Student: The target is an ABC transporter ATPase from a Gemmatimonadota bacterium, possibly just one domain of it. The site is a patch of helix, strands and loops, and the binder is a nanobody, numbered sequentially rather than by an antibody scheme.

Target sequence: MMTRSPGGRPSPHRGDAGLEDFPGSARIWIFGTDRALEAREAEDLLGSVDEFLQAWAAHGVPLRAARTWRHGRFLIVAVDMERVPPSGCSIDSLVHVLRDLEGRLGARFLGNEAVWYRDEGGVIQRASRPEFRELARRGGVTPRSVVFDNSITALSELRAGRWEGPASERWHAALF

Starting nanobody: EVQLVESGGGLVQAGGSLRLSCVASGISLEFDDVAWYRQPPGNERDWVATIEYQRTRYADSVKGRFTVSRDNAKNTLYLQMNSLEPEDTATYYCWDTDNVIWGQGTLVTVSS

Backbone model:
């Protein structure tokens, strides 16, 4: 049976693979790497994240958490808020793991401060906000260009197609 | 059970052609970024070709000779290899970038 996004159409860009059993209220974090990772780098990253998630807890109580990895570029971490919500310390420990990984990989994990978009060939590119505005001014991107909104916080938003899609439908519209 | 299974490898003379297949089960390749890698005997795995979104990319060593494609109805990734050279001898692996999973590999041997 084909899974449908809101509005009744199949969504070809669902980002929630591996999170199917989580409720829509699950809290998510989306981190983009500042460059595409090679296969060995991705294996190292996800092995470390999976090890961390197995021990991840709030006040000594294990969190129900999972992750997915999209396009060789985006780490998405989810926590089932209906079981045990993360604490501030839980979130700090996630950040520390990612910081350690940055050092080991020679890469950075960025949240919503970067602009992630698909170029005319469909390749995922990263720009600063000023760089993206310049691209828009030159016609290199348009309000219909596909962007990634890493600021969404709920799995229901990911399932609804709010992550990847036209810039005109996301905060990126303000950059035109 | 999630797996990628390659097939189509074998022994071929230089200048010949082979078509490799990679069939996915337990996952769908339709929306994933997927690639072919190869591992020559005694060496590391080298990137060969990728399908990303609507775009294909190739290693310089195979450009013009190899073509990667995907058949979503069959959940299958293909690698058409033409004008094979002895340096193309390797175990060829299918890789799903999003699920971070390798296939088991299929051996291609190109004799002179």
């Amino acid at each position: 049976m084909m899974t449908r996004s809101p509005g009744g159409r199949p969504s070809p860009h669902r980002g929630d693979a591996g999170l199917e059993d989580f409720p829509g209220s699950a809290r998510i974090w989306i981190f983009g790497t500042d460059r595409a990772l090679e296969a060995r780098e991705a294996e190292d990253l996800l092995g470390s994240v999976d090890e961390f998630l197995q021990a991840w807890a709030a006040h000594g109580v294990p969190l129900r958490a999972a992750r997915t990895w999209r396009h060789g570029r985006f780490l998405i971490v989810a926590v089932d808020m209906e079981r045990v919500p993360p604490s501030g310390c839980s979130i700090d420990s996630l950040v520390h793991v990612l910081r350690d990984l940055e050092g080991r990989l020679g890469a950075r994990f960025l949240g919503n401060e970067a602009v992630w978009y698909r170029d005319e060939g469909g390749v995922i590119q990263r720009a600063s906000r000023p760089e993206f505005r310049e691209l828009a001014r030159r016609g290199g991107v348009t309000p219909r260009s596909v962007v990634f909104d890493n600021s969404i916080t709920a799995l229901s938003e990911l399932r609804a197609g709010r992550w990847e899609g036209p810039a005109s439908e996301r905060w990126h519209a303000a950059l035109f | 059970e999630v797996q990628l299974v390659e097939s189509g490898g074998g022994l071929v003379q230089a200048g010949g052609s082979l078509r490799l297949s990679c069939v996915a089960s337990g996952i769908s390749l339709e929306f994933d970024d997927v690639a072919w890698y190869r591992q020559p005997p005694g060496n590391e795995r080298d990137w060969v070709a990728t399908i990303e979104y609507q775009r294909t990319r190739y290693a310089d060593s195979v450009k013009g000779r190899f073509t990667v494609s995907r058949d979503n109805a069959k959940n299958t990734l293909y690698l058409q290899m033409n004008s094979l050279e002895p340096e193309d001898t390797a175990t060829y692996y299918c890789w799903d970038t999003d699920n971070v999973i390798w296939g088991q590999g299929t051996l291609v041997t190109v004799s002179s």

How do the two meet?

Tutor: Every structure and binding outcome here is predicted, and none is measured. The nanobody's CDR1 and CDR3 loops meet the target around Arg70 and His71, and CDR2 lies by the target's Gly122 and Val123. CDR3 and the framework also cover the target's helix around Ala39.

Student: The first step is D33S with R55K. The binder's Asp33 rests against the target's His71, and its Arg55 against the target's Val123. How would you characterise the outcome?

Tutor: Predicted binding is impaired, so the start remains the working design. No reliable pose emerges to show new contacts. Losing a carboxylate or shortening either side chain could be responsible.

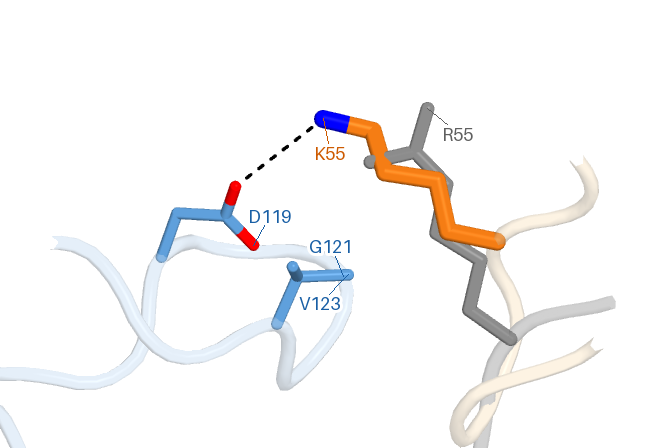
R55K is shown near the target's Asp119, Gly121 and Val123, with the old side chain gray, the new one orange and target residues blue. Throughout, dashed lines are the polar contacts of just the one model drawn; some don't hold up in repeat predictions, and the text doesn't count them.

Student: In the binder, Ser28 has no stable contact, while Asp98 forms a salt bridge with the target's Arg70 and a hydrogen bond to its His71 backbone. Is S28T with D98E harmful or helpful?

Tutor: Harmful, by prediction, and the variant's placement is uncertain. Glutamate keeps the charge but adds a carbon, which may prevent one carboxylate from satisfying both partners.

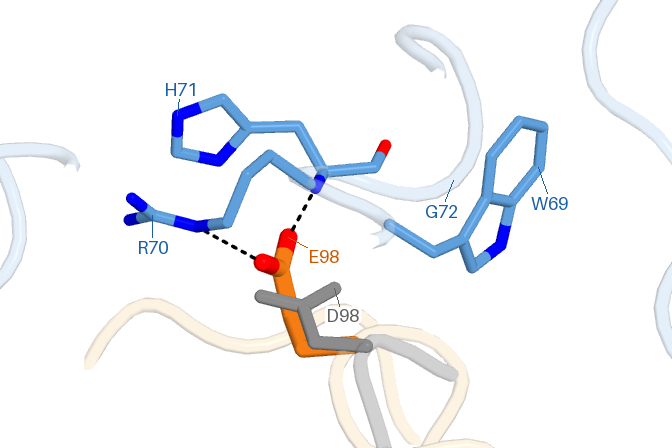
D98E is shown with the target's Trp69, Arg70, His71 and Gly72.

Student: The binder's Tyr53 lies on the target's Gly122, and its Thr97 grazes the target's Trp69, His71 and Gly72. What happens with Y53R and T97A?

Tutor: Binding is expected to deteriorate, with no dependable pose. Arginine adds positive charge facing a site with arginines of its own, and alanine may leave a gap; either could hurt.

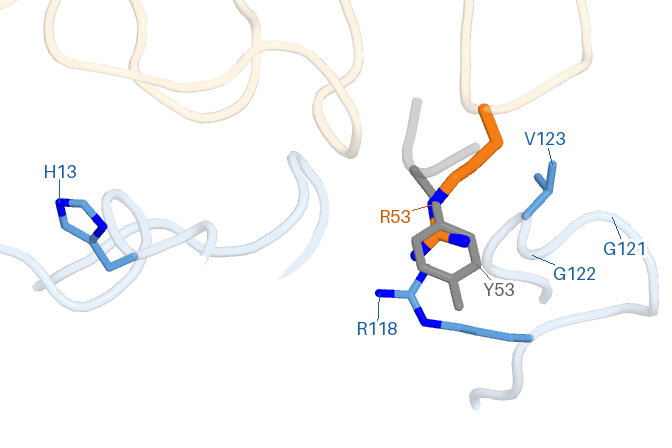
Y53R appears with the target's His13, Arg118 and Gly122.

Student: Would F31I with Y53E raise or lower binding? The binder's Phe31 makes a backbone hydrogen bond to the target's Arg70, and its Tyr53 still lies on the target's Gly122.

Tutor: Raise it, the prediction says, and this becomes the working design. The pose shifts. Ile31 keeps the backbone bond and adds packing against the target's His13 and Arg14, while Glu53 only brushes that arginine. The added packing may help, but the two substitutions cannot be credited separately.

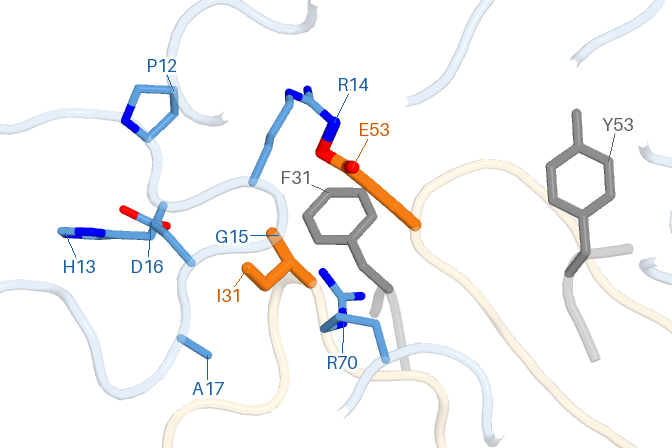
F31I and Y53E are shown with the target's His13, Arg14 and Arg70.

Student: The binder's Asp33 now hydrogen-bonds to the target's His71 as well as resting on it, and its Thr97 still skims that region. Is D33N with T97I better, worse or a tie?

Tutor: Far worse in predicted binding, with no trustworthy pose. Asparagine keeps aspartate's shape but loses its charge and turns an acceptor into a donor. Isoleucine may also be too large for the space.

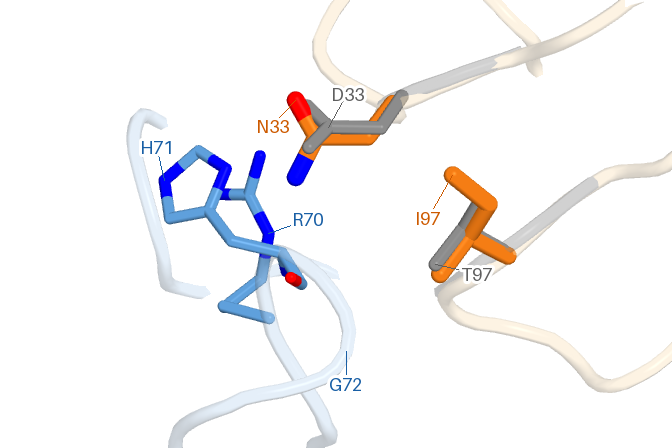
T97I and D33N are laid onto the earlier pose beside the target's Arg70, His71 and Gly72.

Student: Next come D32G, R55Y and R57E. The binder's Asp32 now only brushes the target's Arg70, and its Arg57 skims the target's Gly121 to Val123. Its Arg55 lies against the target's like-charged Arg118 and pairs with the target's Glu164. If built, would this beat the working design?

Tutor: Probably not; it is predicted to fall far short, and cannot be placed reliably. Tyrosine would remove the repulsion but also the salt bridge, glycine may loosen CDR1, and position 57 reverses charge. The contacts don't single out a cause.

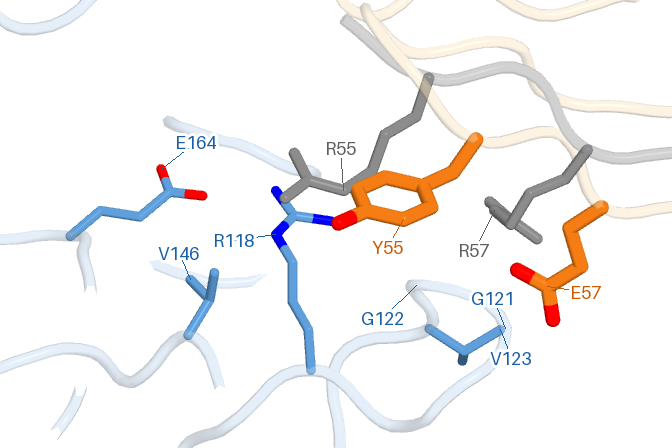
R55Y and R57E appear with the target's Arg118, Gly121 to Val123 and Glu164.

Student: How would you characterise E52W, E53Y and R55G together? The binder's Glu52 forms a salt bridge with the target's Arg118, its Glu53 grazes the target's Arg14, and its Arg55 still meets the target's Arg118 and Glu164.

Tutor: Modelled binding improves, and all three carry forward. In a shifted pose, Trp52 lies against the target's Arg118 and Gly122. The restored Tyr53 meets the target's His13 and Glu164, hydrogen-bonding to the latter, while Gly55 has no lasting contact. The binder's Arg57 settles onto the target's Val123, and its Ile31 trades packing on the target's His13 for Arg70. An indole suits arginine's flat, charged end, so it plausibly compensates for the lost salt bridge, while glycine removes a like charge nearby.

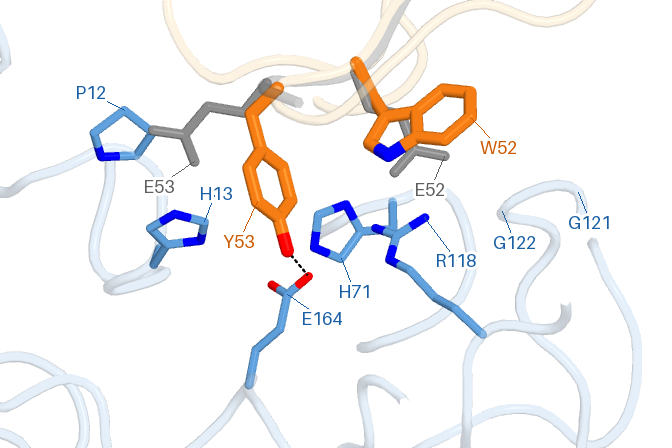
E53Y and E52W are shown with the target's His13, Arg118, Gly122 and Glu164.

Student: Is D33N with Y53F harmful or helpful? These alter the binder's hydrogen-bond partners for the target's His71 and Glu164, respectively.

Tutor: Very harmful, by prediction, leaving no clear pose. Phenylalanine lacks the hydroxyl that can bond to Glu164. However, D33N also appears in an earlier large loss, so it may account for much of this one.

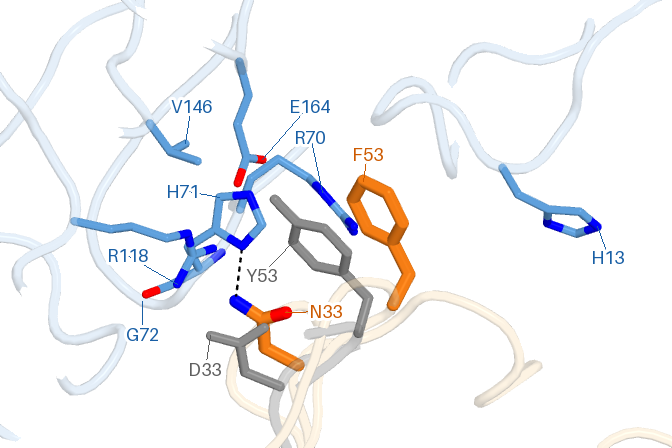
Y53F and D33N appear with the target's His13, His71 and Glu164.

Student: What happens with R57Y and D98S? The binder's Arg57 leans on the target's Val123, and its Asp98 still holds the target's Arg70 and His71 backbone.

Tutor: Expected binding deteriorates sharply, and the pose is unresolved. Serine cannot form the salt bridge and may be too short for the backbone bond, although the ring at 57 could contribute too.

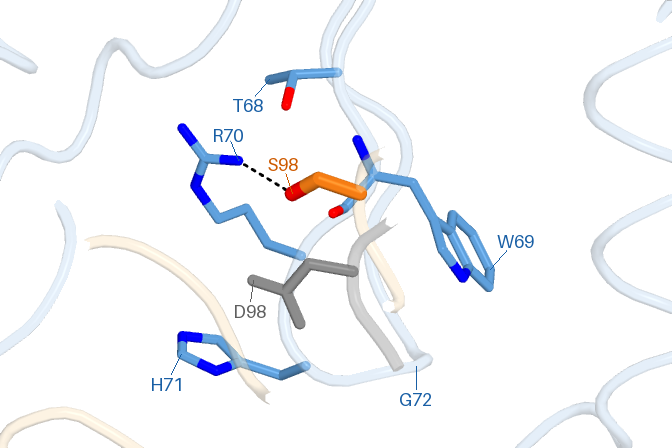
D98S is shown beside the target's Trp69, Arg70 and His71.

Student: The binder's Ile31 touches the target's Pro12 and Arg70, its Tyr53 the target's His13 and Glu164, and its Arg57 the target's Val123. Would I31V, Y53H and R57N raise or lower binding?

Tutor: Lower it greatly, according to the prediction, with no settled pose. All three side chains get smaller, so they may no longer reach their partners.

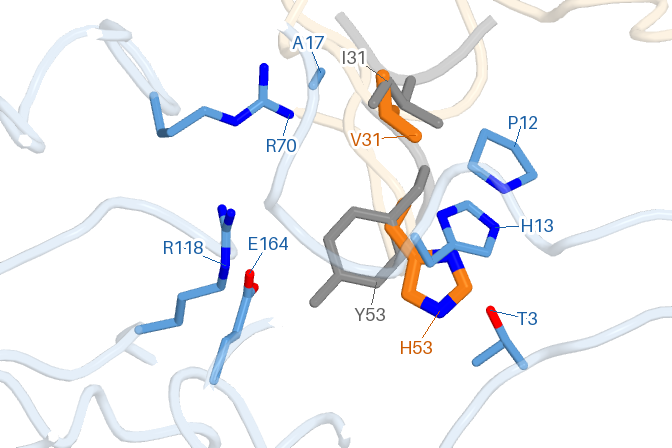
I31V and Y53H appear with the target's Pro12, His13, Arg70 and Glu164.

Student: Y53E with R57Y replaces the same binder tyrosine, by the target's His13 and Glu164, and the same arginine, by its Val123. Better, worse or a tie?

Tutor: Much worse, as computed, and no pose is convincing. Glu53 belonged to an earlier improvement, so either it suits the remodelled CDR2 less well, or replacing Arg57 does the damage.

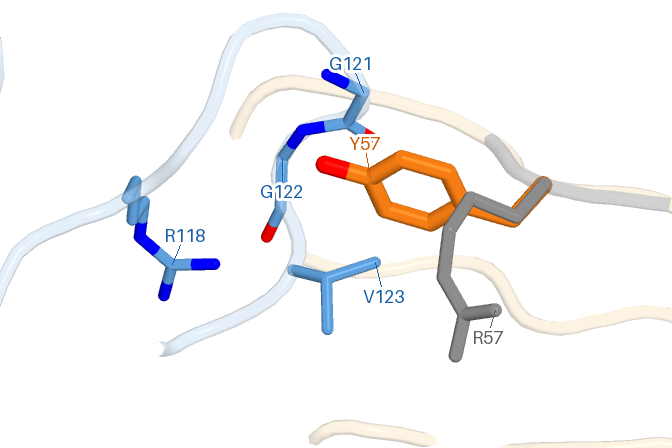
R57Y is laid onto the earlier pose near the target's Arg118 and Gly121 to Val123.

Student: Would a variant with I31W, D33H and D98W beat the working design? The binder's Ile31 and Asp98 both engage the target's Arg70, and its Asp33 bonds to the target's His71.

Tutor: Probably not; its predicted binding falls far short, without a credible pose. Three rings arrive and two carboxylates leave, which likely crowds this patch while removing its charge pairing.

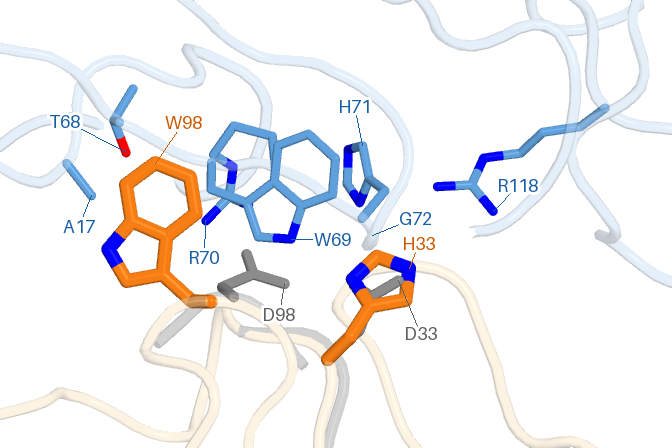
D98W and D33H are laid onto the earlier pose by the target's Trp69, Arg70 and His71.

Student: The binder's Thr97 only grazes the target's Trp69, His71 and Gly72, and its Asn99 has no consistent partner. How would you characterise T97V with N99Q?

Tutor: Predicted binding improves, making this the working design. Val97 rests against the target's His71, Gln99 still has no regular partner, and the binder's Ile31 loses its packing on the target's Arg70. Valine swaps threonine's hydroxyl for a methyl at nearly the same size, which may suit the histidine ring. That is the likelier source of the gain, though it is not isolated.

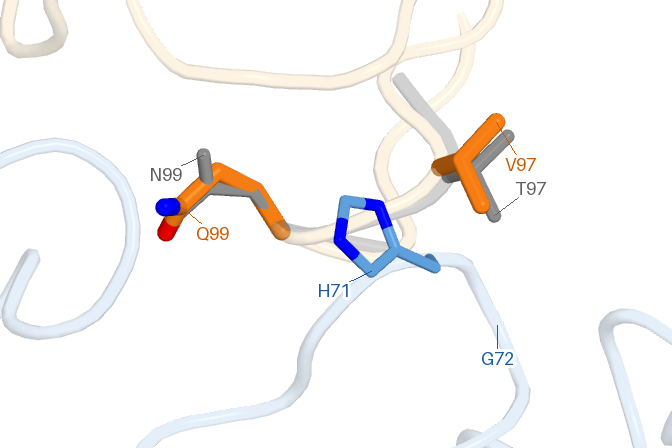
T97V and N99Q are shown with the target's His71 and Gly72.

Student: Is D33E with Q54T harmful or helpful? The binder's Asp33 bonds to the target's His71, and its Gln54 lightly touches the target's Met1, Arg118 and Val146.

Tutor: Harmful, in the prediction. Glu33 keeps both the bond and the packing with His71 and even adds a salt bridge to the target's Arg118, while Thr54 makes no stable contact. These contacts don't explain the loss. The pose shifts, so accommodating the longer side chain may carry a cost.

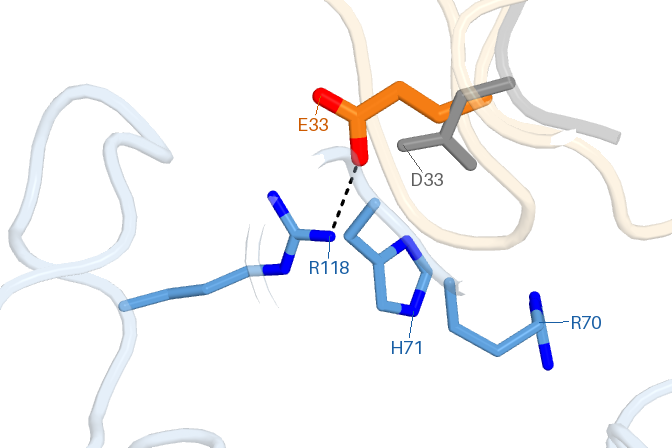
D33E appears with the target's Arg70, His71 and Arg118.

Student: What happens with G55V and V97I? The binder's Gly55 has no lasting contact, and its Val97 sits against the target's His71.

Tutor: Binding is expected to deteriorate badly, with no reliable placement. Isoleucine at 97 again accompanies a large loss, suggesting little room for another carbon. Valine at 55 might also restrict a backbone shape that glycine permits.

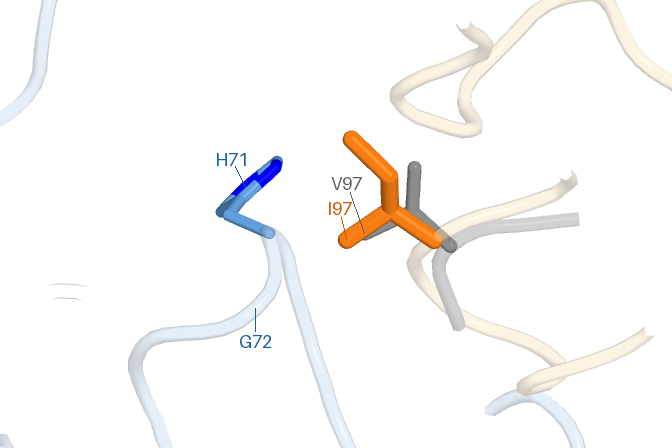
V97I is shown beside the target's His71 and Gly72.

Student: The binder's Trp52 covers the target's Arg118 and Gly122, and its Asp98 now touches the target's Trp69 as well as Arg70 and His71. Would W52L with D98Q raise or lower binding?

Tutor: Lower it steeply, as modelled, and the pose is undetermined. Leucine offers Arg118 no aromatic face, and glutamine offers Arg70 no charge, so both target arginines probably lose a good partner.

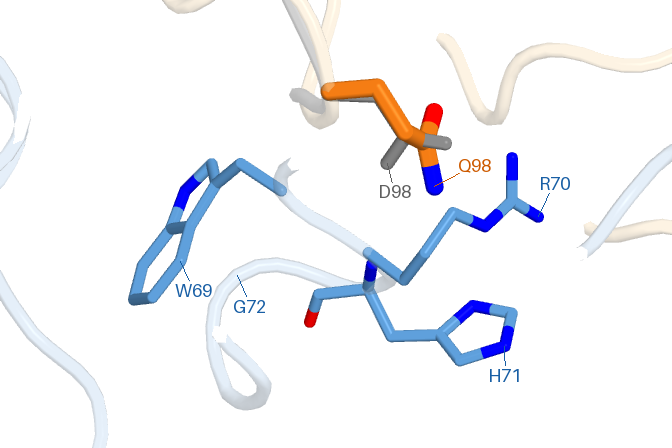
D98Q is laid onto the earlier pose with the target's Trp69, Arg70 and His71.

Student: Are D33M, Y53F and V100A together better, worse or a tie? The binder's Asp33 bonds to the target's His71, its Tyr53 now lies on the target's Met2, and its Val100 meets the target's Ala42 and Glu43.

Tutor: Far worse by prediction, with no firm pose. Methionine cannot reproduce aspartate's hydrogen bond, phenylalanine drops a hydroxyl, and alanine would cover less of the helix. Any of these could matter.

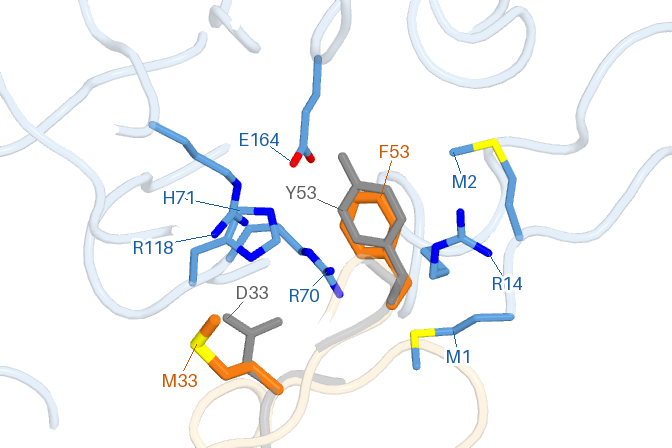
Y53F and D33M are laid onto the earlier pose near the target's Met2, His71 and Glu164.

Student: Would D33N with R57N beat the working design? The binder's Asp33 holds the target's His71, and its Arg57 stretches along the target's Gly121, Gly122 and Val123.

Tutor: Probably not; computed binding falls far short, and the placement is unclear. Asparagine removes the charge at 33 and is probably too short at 57 to span that surface.

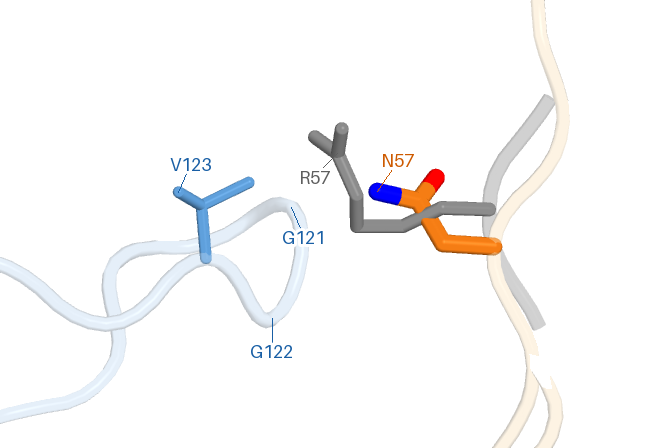
R57N is shown with the target's Gly121, Gly122 and Val123.

Student: Which design is best overall?

Tutor: The one carrying F31I, E52W, R55G, T97V and N99Q, with position 53 back at tyrosine. It is predicted to bind far better than the start, and its interface is modelled with confidence.

Final sequence: EVQLVESGGGLVQAGGSLRLSCVASGISLEIDDVAWYRQPPGNERDWVATIWYQGTRYADSVKGRFTVSRDNAKNTLYLQMNSLEPEDTATYYCWDVDQVIWGQGTLVTVSS

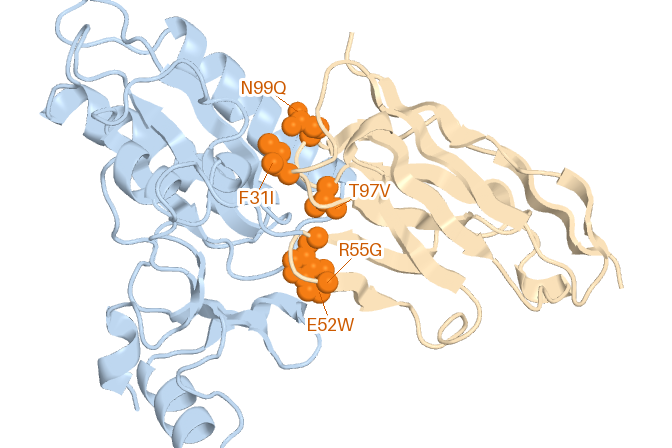
The whole final complex is shown with the target pale blue, the binder pale orange and the side chains that differ from the start as orange spheres.

Student: So what does this target want from a binder?

Tutor: The predictions favor two short acidic side chains at the target's Arg70 and His71: the binder's Asp98 for the salt bridge and backbone bond, and its Asp33 for a hydrogen bond to the histidine. Beside them, they favor a compact, nonpolar Val97 and an Ile31 that keeps the backbone bond to Arg70.

In CDR2, they favor an aromatic Trp52 against the target's Arg118, a tyrosine at 53 whose partners vary, a glycine at 55, and a long Arg57 across the target's Gly121 to Val123. The binder's hydrophobic Trp95, Val100 and Trp102 cover the target's helix, though neither tryptophan is varied.

They argue against replacing either aspartate, even with glutamate, against isoleucine at 97, and against giving up Arg57. Every step combines substitutions, so these recurring patterns deserve more trust than the explanation for any single change.